User: The target is an ArpU family transcriptional regulator from Bacillus.

Target sequence: MKGDDKNHEIRFKQIERTLKYALDNDQRQIIELKYFGSEKVKDSYVYNELMIRRDSFYENKKIAIRLIATALGII

Starting nanobody, numbered sequentially like the target: QVQLQESGGGLVQAGGSLRLSCAASGNIFSDNIMGWYRQAPGKEREFVASISSGGSTDYADSVKGRFTISRDNAKNTVYLQMNSLKPEDTAVYYCAVSNFVGIFGVKNQRYWGQGTQVTVSS

Co-folded model of the target and the binder:
């Protein structure tokens, strides 16, 4: 395993832990459906599929992205 | 895969109350969202309320304070208590379930009930 591959494994574990333990259930579902599926999807697809209002979606998405960025040491 | 059975619709006078129920059976994931939508004649289906398996709720502005969504996770049943009903609430009410698979195994499947008529007379 190359050093870059090992660093990517470490980053995936950090993201997985953040999704599991730092985000609430709504925040985790937003991030996973938006970013972790096999296809690129619009925000409207996500909030319609999760049955949440547009305003609630954007507020929770913003919080979730900030928590993930903090966990990864980006901010 | 998932079958949804709605009940509790009917005719009621303005100011009255109704309680809708929807029982889900089949392959229901532990991580799911249940909700209610409605469709009036000539209009598009609109969101009414939703509740996650963890109990987090959301409501359309038009029903907030009058409608309450709740669920019984052991029975996979979602309820909509509708108080202070108005003629504008007249619609077919549809139960919906979204199954969700998390932690990098993302899949989301949406299921719909057949609908139950709610008619509010003035």
């Amino acid at each position: 395993m190359k050093g870059d591959d090992k660093n990517h494994e470490i980053r995936f574990k950090q993201i997985e832990r953040t999704l599991k333990y730092a985000l609430d259930n709504d925040q985790r579902q937003i991030i996973e459906l938006k970013y972790f599926g096999s296809e690129k999807v619009k925000d409207s697809y996500v909030y319609n599929e999760l049955m949440i209002r547009r305003d609630s979606f954007y507020e929770n998405k913003k919080i979730a992205i900030r928590l993930i960025a903090t966990a990864l040491g980006i901010i | 895969q998932v079958q949804l059975q709605e009940s509790g619709g009917g005719l009621v006078q303005a100011g009255g109350s109704l309680r809708l129920s929807c029982a889900a059976s089949g392959n229901i994931f532990s991580d799911n969202i249940m909700g209610w939508y409605r469709q009036a004649p000539g209009k598009e289906r609109e969101f009414v309320a939703s509740i996650s398996s963890g109990g987090s709720t959301d409501y359309a502005d038009s029903v907030k304070g009058r409608f309450t969504i709740s669920r019984d996770n052991a029975k996979n049943t979602v309820y909509l208590q509708m108080n202070s009903l108005k003629p504008e609430d007249t619609a077919v009410y549809y139960c919906a379930v979204s199954n969700f698979v998390g932690i990098f195994g993302v899949k989301n499947q949406r299921y719909w009930g057949q609908g139950t008529q709610v008619t509010v007379s003035s």

All structures and outcomes here are computed predictions rather than measurements.

Could glutamate in place of Asp31 and glycine in place of Ala96 tighten the binder's hold?

Reply: No, the predicted hold stays similar, so neither is kept. Glu31 preserves the salt bridge to target Arg28 and hydrogen bond to Gln29, but loses Asn25. Gly96 gives up packing against target Met51.

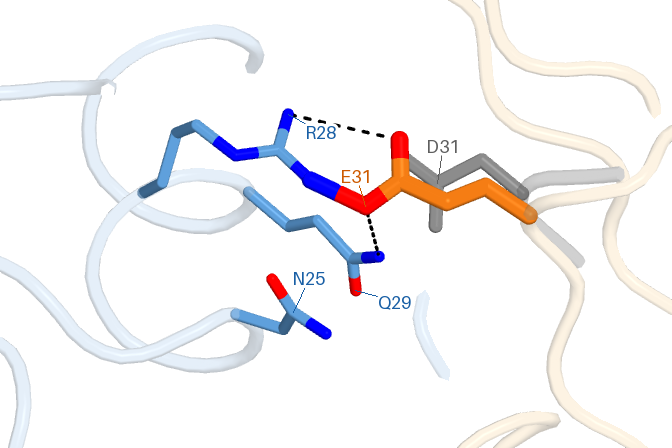
Glutamate in place of Asp31 near target Asn25, Arg28 and Gln29, with the old side chain gray, the new orange and the target blue. Only one of the repeated predictions is pictured each time, with dashes for its possible hydrogen bonds; the text follows the consensus of the predictions, so the two can differ.

User: Is binding worse with phenylalanine in place of Tyr59, threonine in place of Val97 and glutamine in place of Gly102?

Reply: Yes, it is predicted to be worse, with no reliable complex. All three original residues only graze the target, so their contacts don't explain the loss.

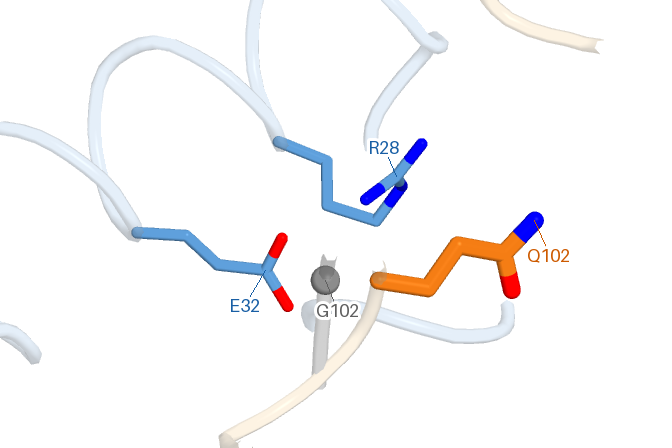
Glutamine in place of Gly102, near target Arg28 and Glu32.

User: How would the binder fare with proline in place of Phe29 and glutamine in place of Asn99?

Reply: Likely far worse than the parent sequence, and its placement becomes uncertain. Neither original residue consistently touches the target, so altered loop shape may be responsible.

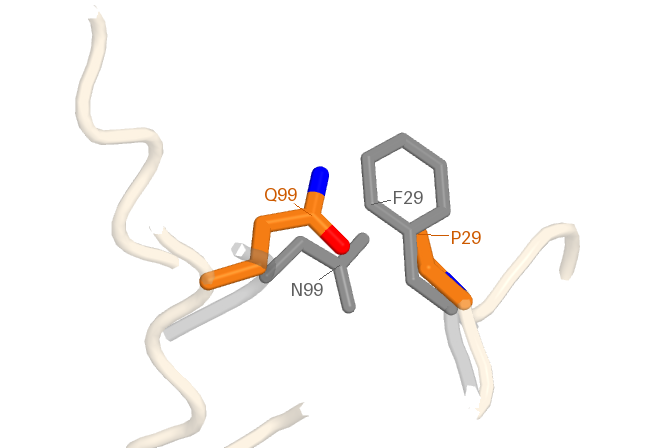
Proline in place of Phe29 and glutamine in place of Asn99, overlaid on the parent's pose.

User: Is binding enhanced by leucine in place of Ile103, valine in place of Asn108 and leucine in place of Arg110?

Reply: Yes, enhanced in the prediction, and this becomes the parent sequence. In CDR3, residue 103 moves from target Lys20 to pack against Glu16, Glu32 and Phe36. Val108 trades a hydrogen bond to target Glu49 for packing on Leu33, Tyr45 and Glu49. Leu110 drops hydrogen bonds to the target backbone and rests on Glu49 and Met51. Although binder Phe104 loses contacts, this surface seems to favor nonpolar partners, even along its glutamates' carbon chains.

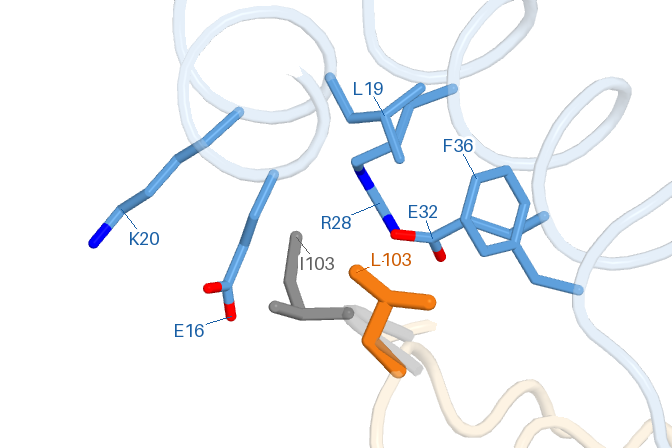
Leucine in place of Ile103, among target Glu16, Leu19, Lys20, Arg28, Glu32 and Phe36.

User: What consequence does threonine in place of Ile33 have?

Reply: Predicted binding becomes stronger, and the substitution is carried forward. This CDR1 position packed against target Leu50 and Met51, whereas threonine only brushes them. Binder Ser98 now packs on Met51, while Phe47 and Ser50 stop doing so. The smaller side chain may let the interface settle differently.

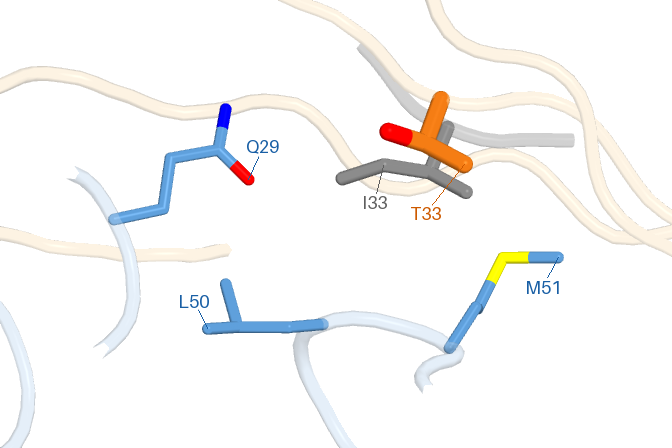
Threonine in place of Ile33, near target Gln29, Leu50 and Met51.

User: Is the variant with serine in place of Thr33 predicted to be the better binder?

Reply: No, it is predicted to be comparable, so threonine stays. Serine also just skims target Leu50 and Met51, suggesting that either small polar residue suits this spot.

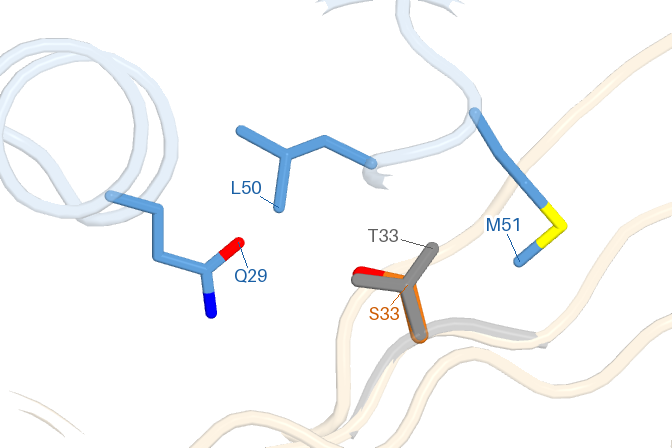
Serine in place of Thr33, near target Gln29, Leu50 and Met51.

User: Could phenylalanine in place of Met34 and tryptophan in place of Leu103 give a tighter hold?

Reply: No, the modelled hold is looser. Position 34 hardly meets the target either way. Trp103 reaches target Glu16 and Leu19 but stops packing on Glu32, and binder Ser98 loses its packing on Met51. The large ring may fit less well, though the substitutions aren't separated.

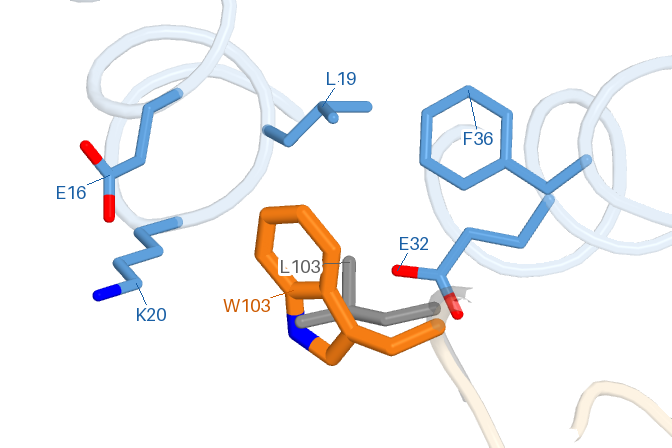
Tryptophan in place of Leu103, among target Glu16, Leu19, Lys20, Glu32 and Phe36.

User: Is binding worse with leucine in place of Ser50, leucine in place of Phe100 and histidine in place of Leu103?

Reply: Yes, far worse by prediction, with no dependable pose. The parent's Phe100 lies against target Gln29 and Leu50, and Leu103 against Glu32 and Phe36, so two nonpolar contacts may be disrupted at once.

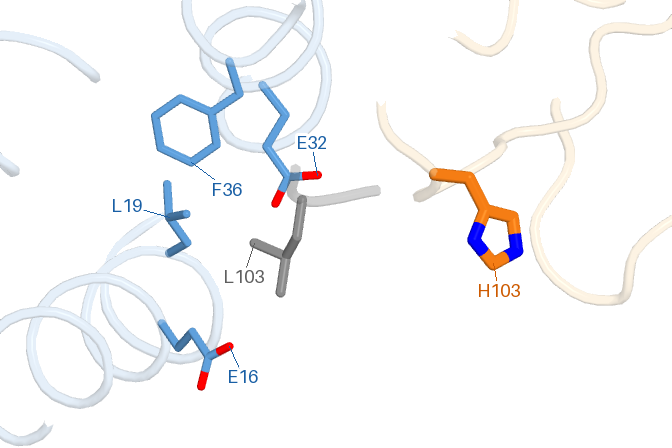
Histidine in place of Leu103, overlaid on the parent's pose near target Glu16, Leu19, Glu32 and Phe36.

User: How would the binder fare with tyrosine in place of Gly35, lysine in place of Ala96 and valine in place of Leu110?

Reply: Likely far worse, and no convincing complex emerges. All three positions border target Met51. Added bulk and charge could crowd that nonpolar side chain, while valine has less reach than leucine.

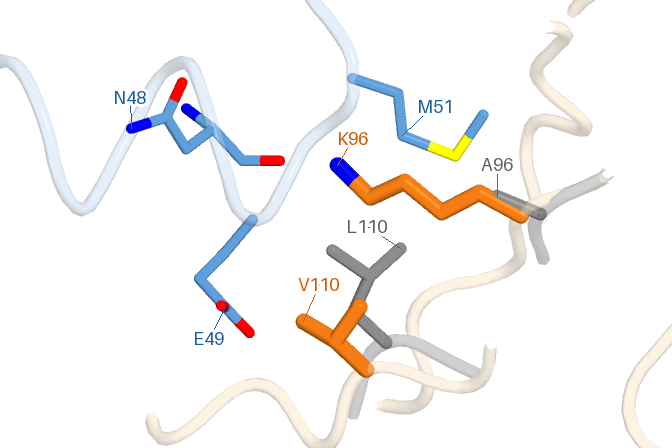
Valine in place of Leu110 and lysine in place of Ala96, overlaid on the parent's pose near target Asn48, Glu49 and Met51.

User: Is binding enhanced by lysine in place of Ser50, asparagine in place of Ser98 and phenylalanine in place of Val108?

Reply: No, predicted binding is greatly diminished. Lys50 gains a salt bridge to target Asp26, and Phe108 adds Tyr45. However, Asn98 lacks serine's packing on target Met51, and binder Leu103 loses its packing on Glu32 and Phe36. The larger residues may displace existing contacts.

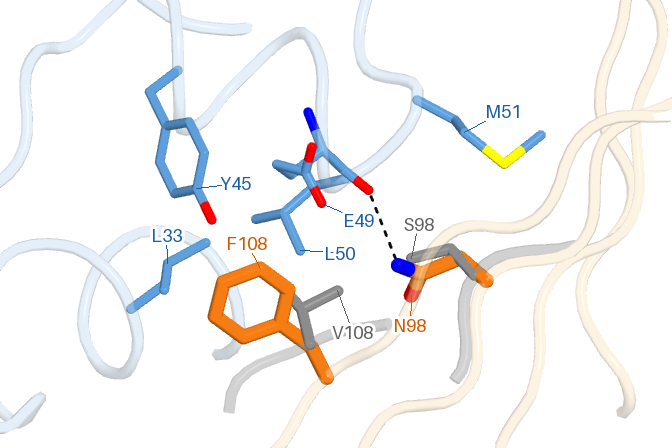
Phenylalanine in place of Val108 and asparagine in place of Ser98, near target Leu33, Tyr45, Glu49, Leu50 and Met51.

User: What consequence does arginine in place of Leu110 have?

Reply: Predicted binding becomes much weaker. Arginine restores hydrogen bonds to the backbone of target Asn48 and Glu49 and still meets Met51, but loses leucine's packing on Glu49. This lone reversal shows that leucine matters, perhaps because burying a charge costs more than those bonds repay.

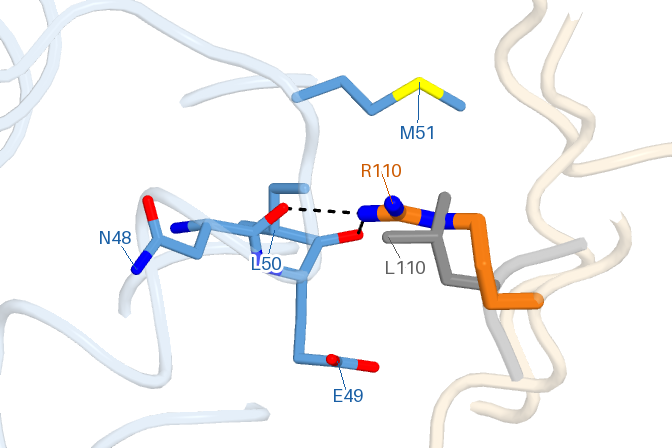
Arginine in place of Leu110, near target Asn48, Glu49, Leu50 and Met51.

User: Is the variant with proline in place of Asp31 and serine in place of Leu103 predicted to be better?

Reply: No, it is predicted to be far worse. Proline forfeits the salt bridge to target Arg28 and hydrogen bond to Gln29. Ser103 keeps the backbone hydrogen bond to target Glu32 but no longer packs on it or Phe36. Either loss could matter.

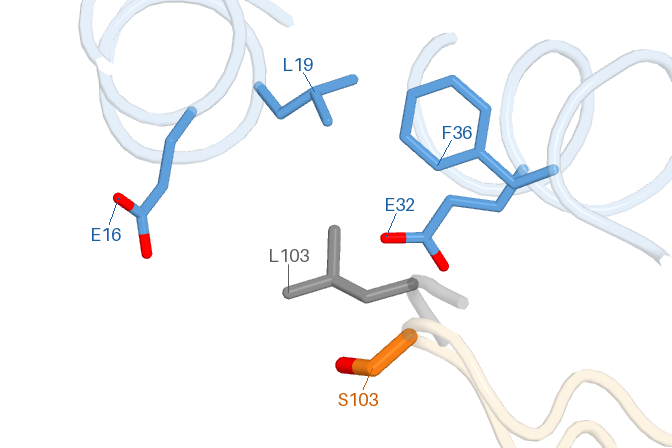
Serine in place of Leu103, near target Glu16, Leu19, Glu32 and Phe36.

User: Could glutamate in place of Asp31 and glycine in place of Ala96 tighten the current parent's hold?

Reply: Yes, a tighter hold is predicted, and both join the parent sequence. Glu31 maintains the bonds to target Arg28 and Gln29. Gly96 withdraws from target Met51, and framework Trp112 now packs there, perhaps using the freed space. Binder Phe47 gains target Ile52, though Leu103 loses Phe36. This pair made little difference in the first trial, so its benefit apparently depends on the intervening substitutions.

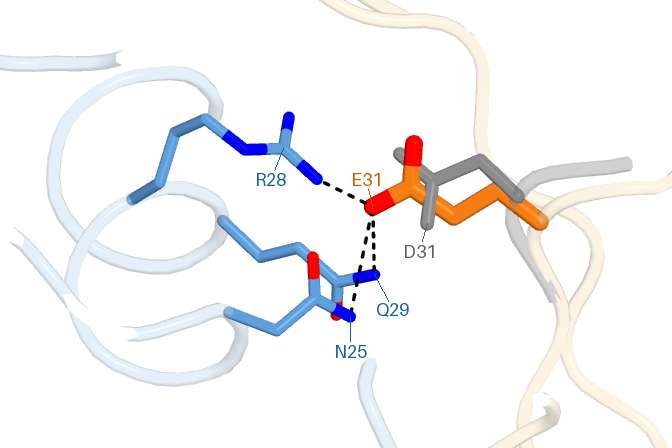
Glutamate in place of Asp31, near target Asn25, Arg28 and Gln29.

User: Is binding worse with leucine in place of Glu31 and tyrosine in place of Gly102?

Reply: Yes, it is expected to be far worse, with no trustworthy pose. Leucine cannot form the salt bridge to target Arg28, and tyrosine may crowd the loop beside target Glu32.

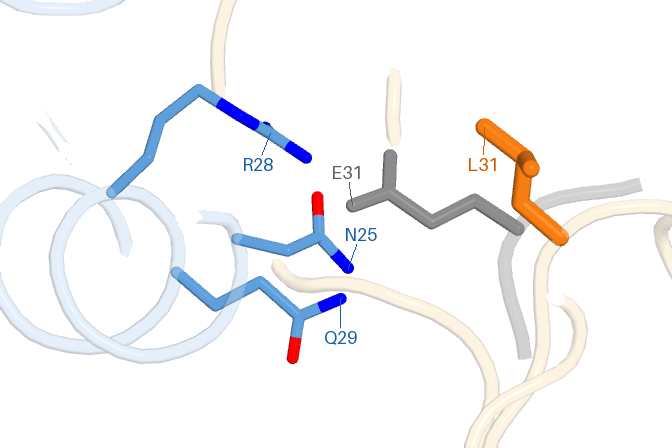
Leucine in place of Glu31, overlaid on the parent's pose near target Asn25, Arg28 and Gln29.

User: How would the binder fare with isoleucine in place of Met34, threonine in place of Asp58 and isoleucine in place of Gly96?

Reply: Likely far worse. In CDR2, Thr58 still contacts target Arg53 but loses the salt bridge. Ile96 packs on target Met51 while binder Tyr37 loses that contact, and position 34 remains peripheral. Binder Glu31 also loses its salt bridge to target Arg28, suggesting a broader shift.

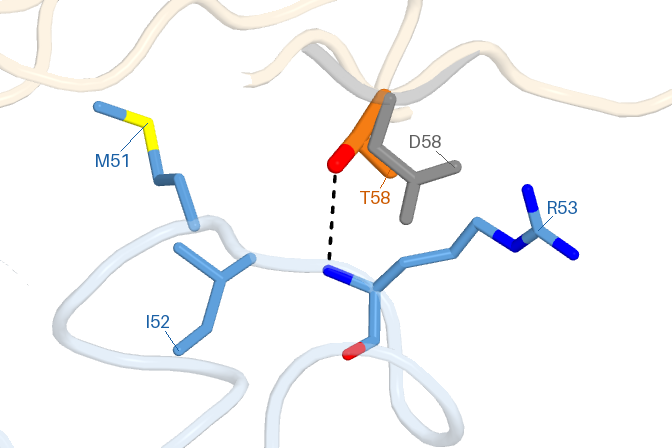
Threonine in place of Asp58 near target Met51, Ile52 and Arg53, with the old binder overlaid on the new pose.

User: Is binding enhanced by threonine in place of Phe100 and histidine in place of Gly102?

Reply: No, it is sharply diminished in the prediction, and the pose is uncertain. Threonine probably cannot cover target Gln29 and Leu50 as the ring does, and position 102 may need glycine's flexibility.

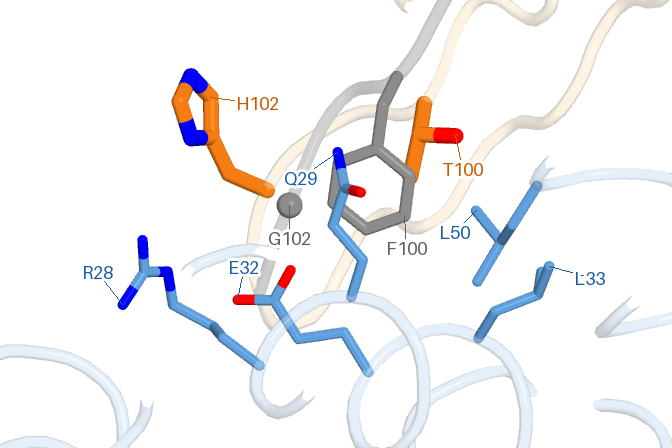
Threonine in place of Phe100 and histidine in place of Gly102, near target Arg28, Gln29, Glu32, Leu33 and Leu50.

User: What consequence do aspartate in place of Gly96 and proline in place of Val97 have?

Reply: Predicted binding becomes much weaker, without a credible complex. Both original residues lightly touch target Met51. Aspartate could bury a charge there, and proline could distort the strand entering CDR3.

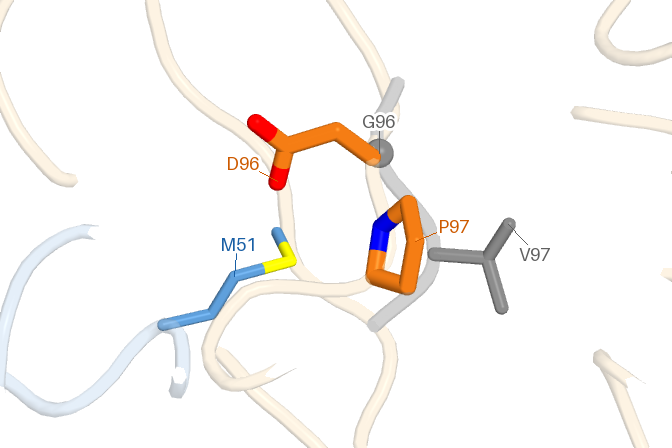
Aspartate in place of Gly96 and proline in place of Val97, overlaid on the parent's pose near target Met51.

User: Which design is best overall, and what does this target want?

Reply: The best carries Glu31, Thr33, Gly96, Leu103, Val108 and Leu110. It is predicted to bind far better than the starting nanobody, with a confidently modelled interface.

Its sequence is: QVQLQESGGGLVQAGGSLRLSCAASGNIFSENTMGWYRQAPGKEREFVASISSGGSTDYADSVKGRFTISRDNAKNTVYLQMNSLKPEDTAVYYCGVSNFVGLFGVKVQLYWGQGTQVTVSS

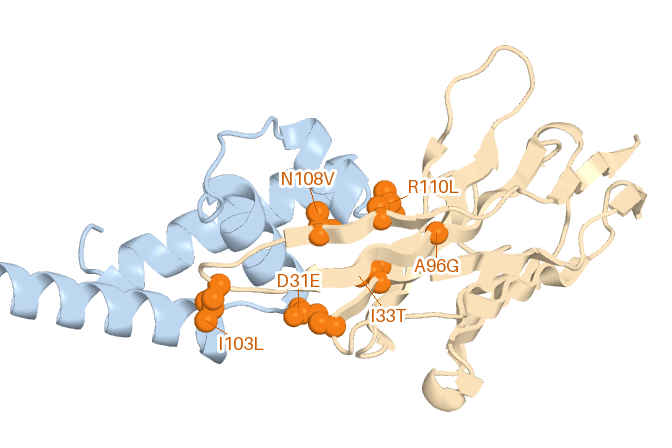
The final complex, with the target pale blue, the binder pale orange and side chains differing from the start as orange spheres.

The predictions favor enclosing target Met51 with binder Tyr37, Ser98, Leu110 and Trp112, while keeping positions 33 and 96 small. They favor nonpolar CDR3 side chains: Phe100 on target Gln29 and Leu50, Leu103 on Glu32, Phe104 on Phe12, and Val106 and Val108 around Leu33. Acidic residues at binder positions 31 and 58 pair with target Arg28 and Arg53.

The clearest thing to avoid is arginine at binder position 110. Variants that crowd Met51, remove either acid, introduce proline or replace Phe100, Gly102 or Leu103 also fare worse in the predictions, though that evidence comes from combined substitutions.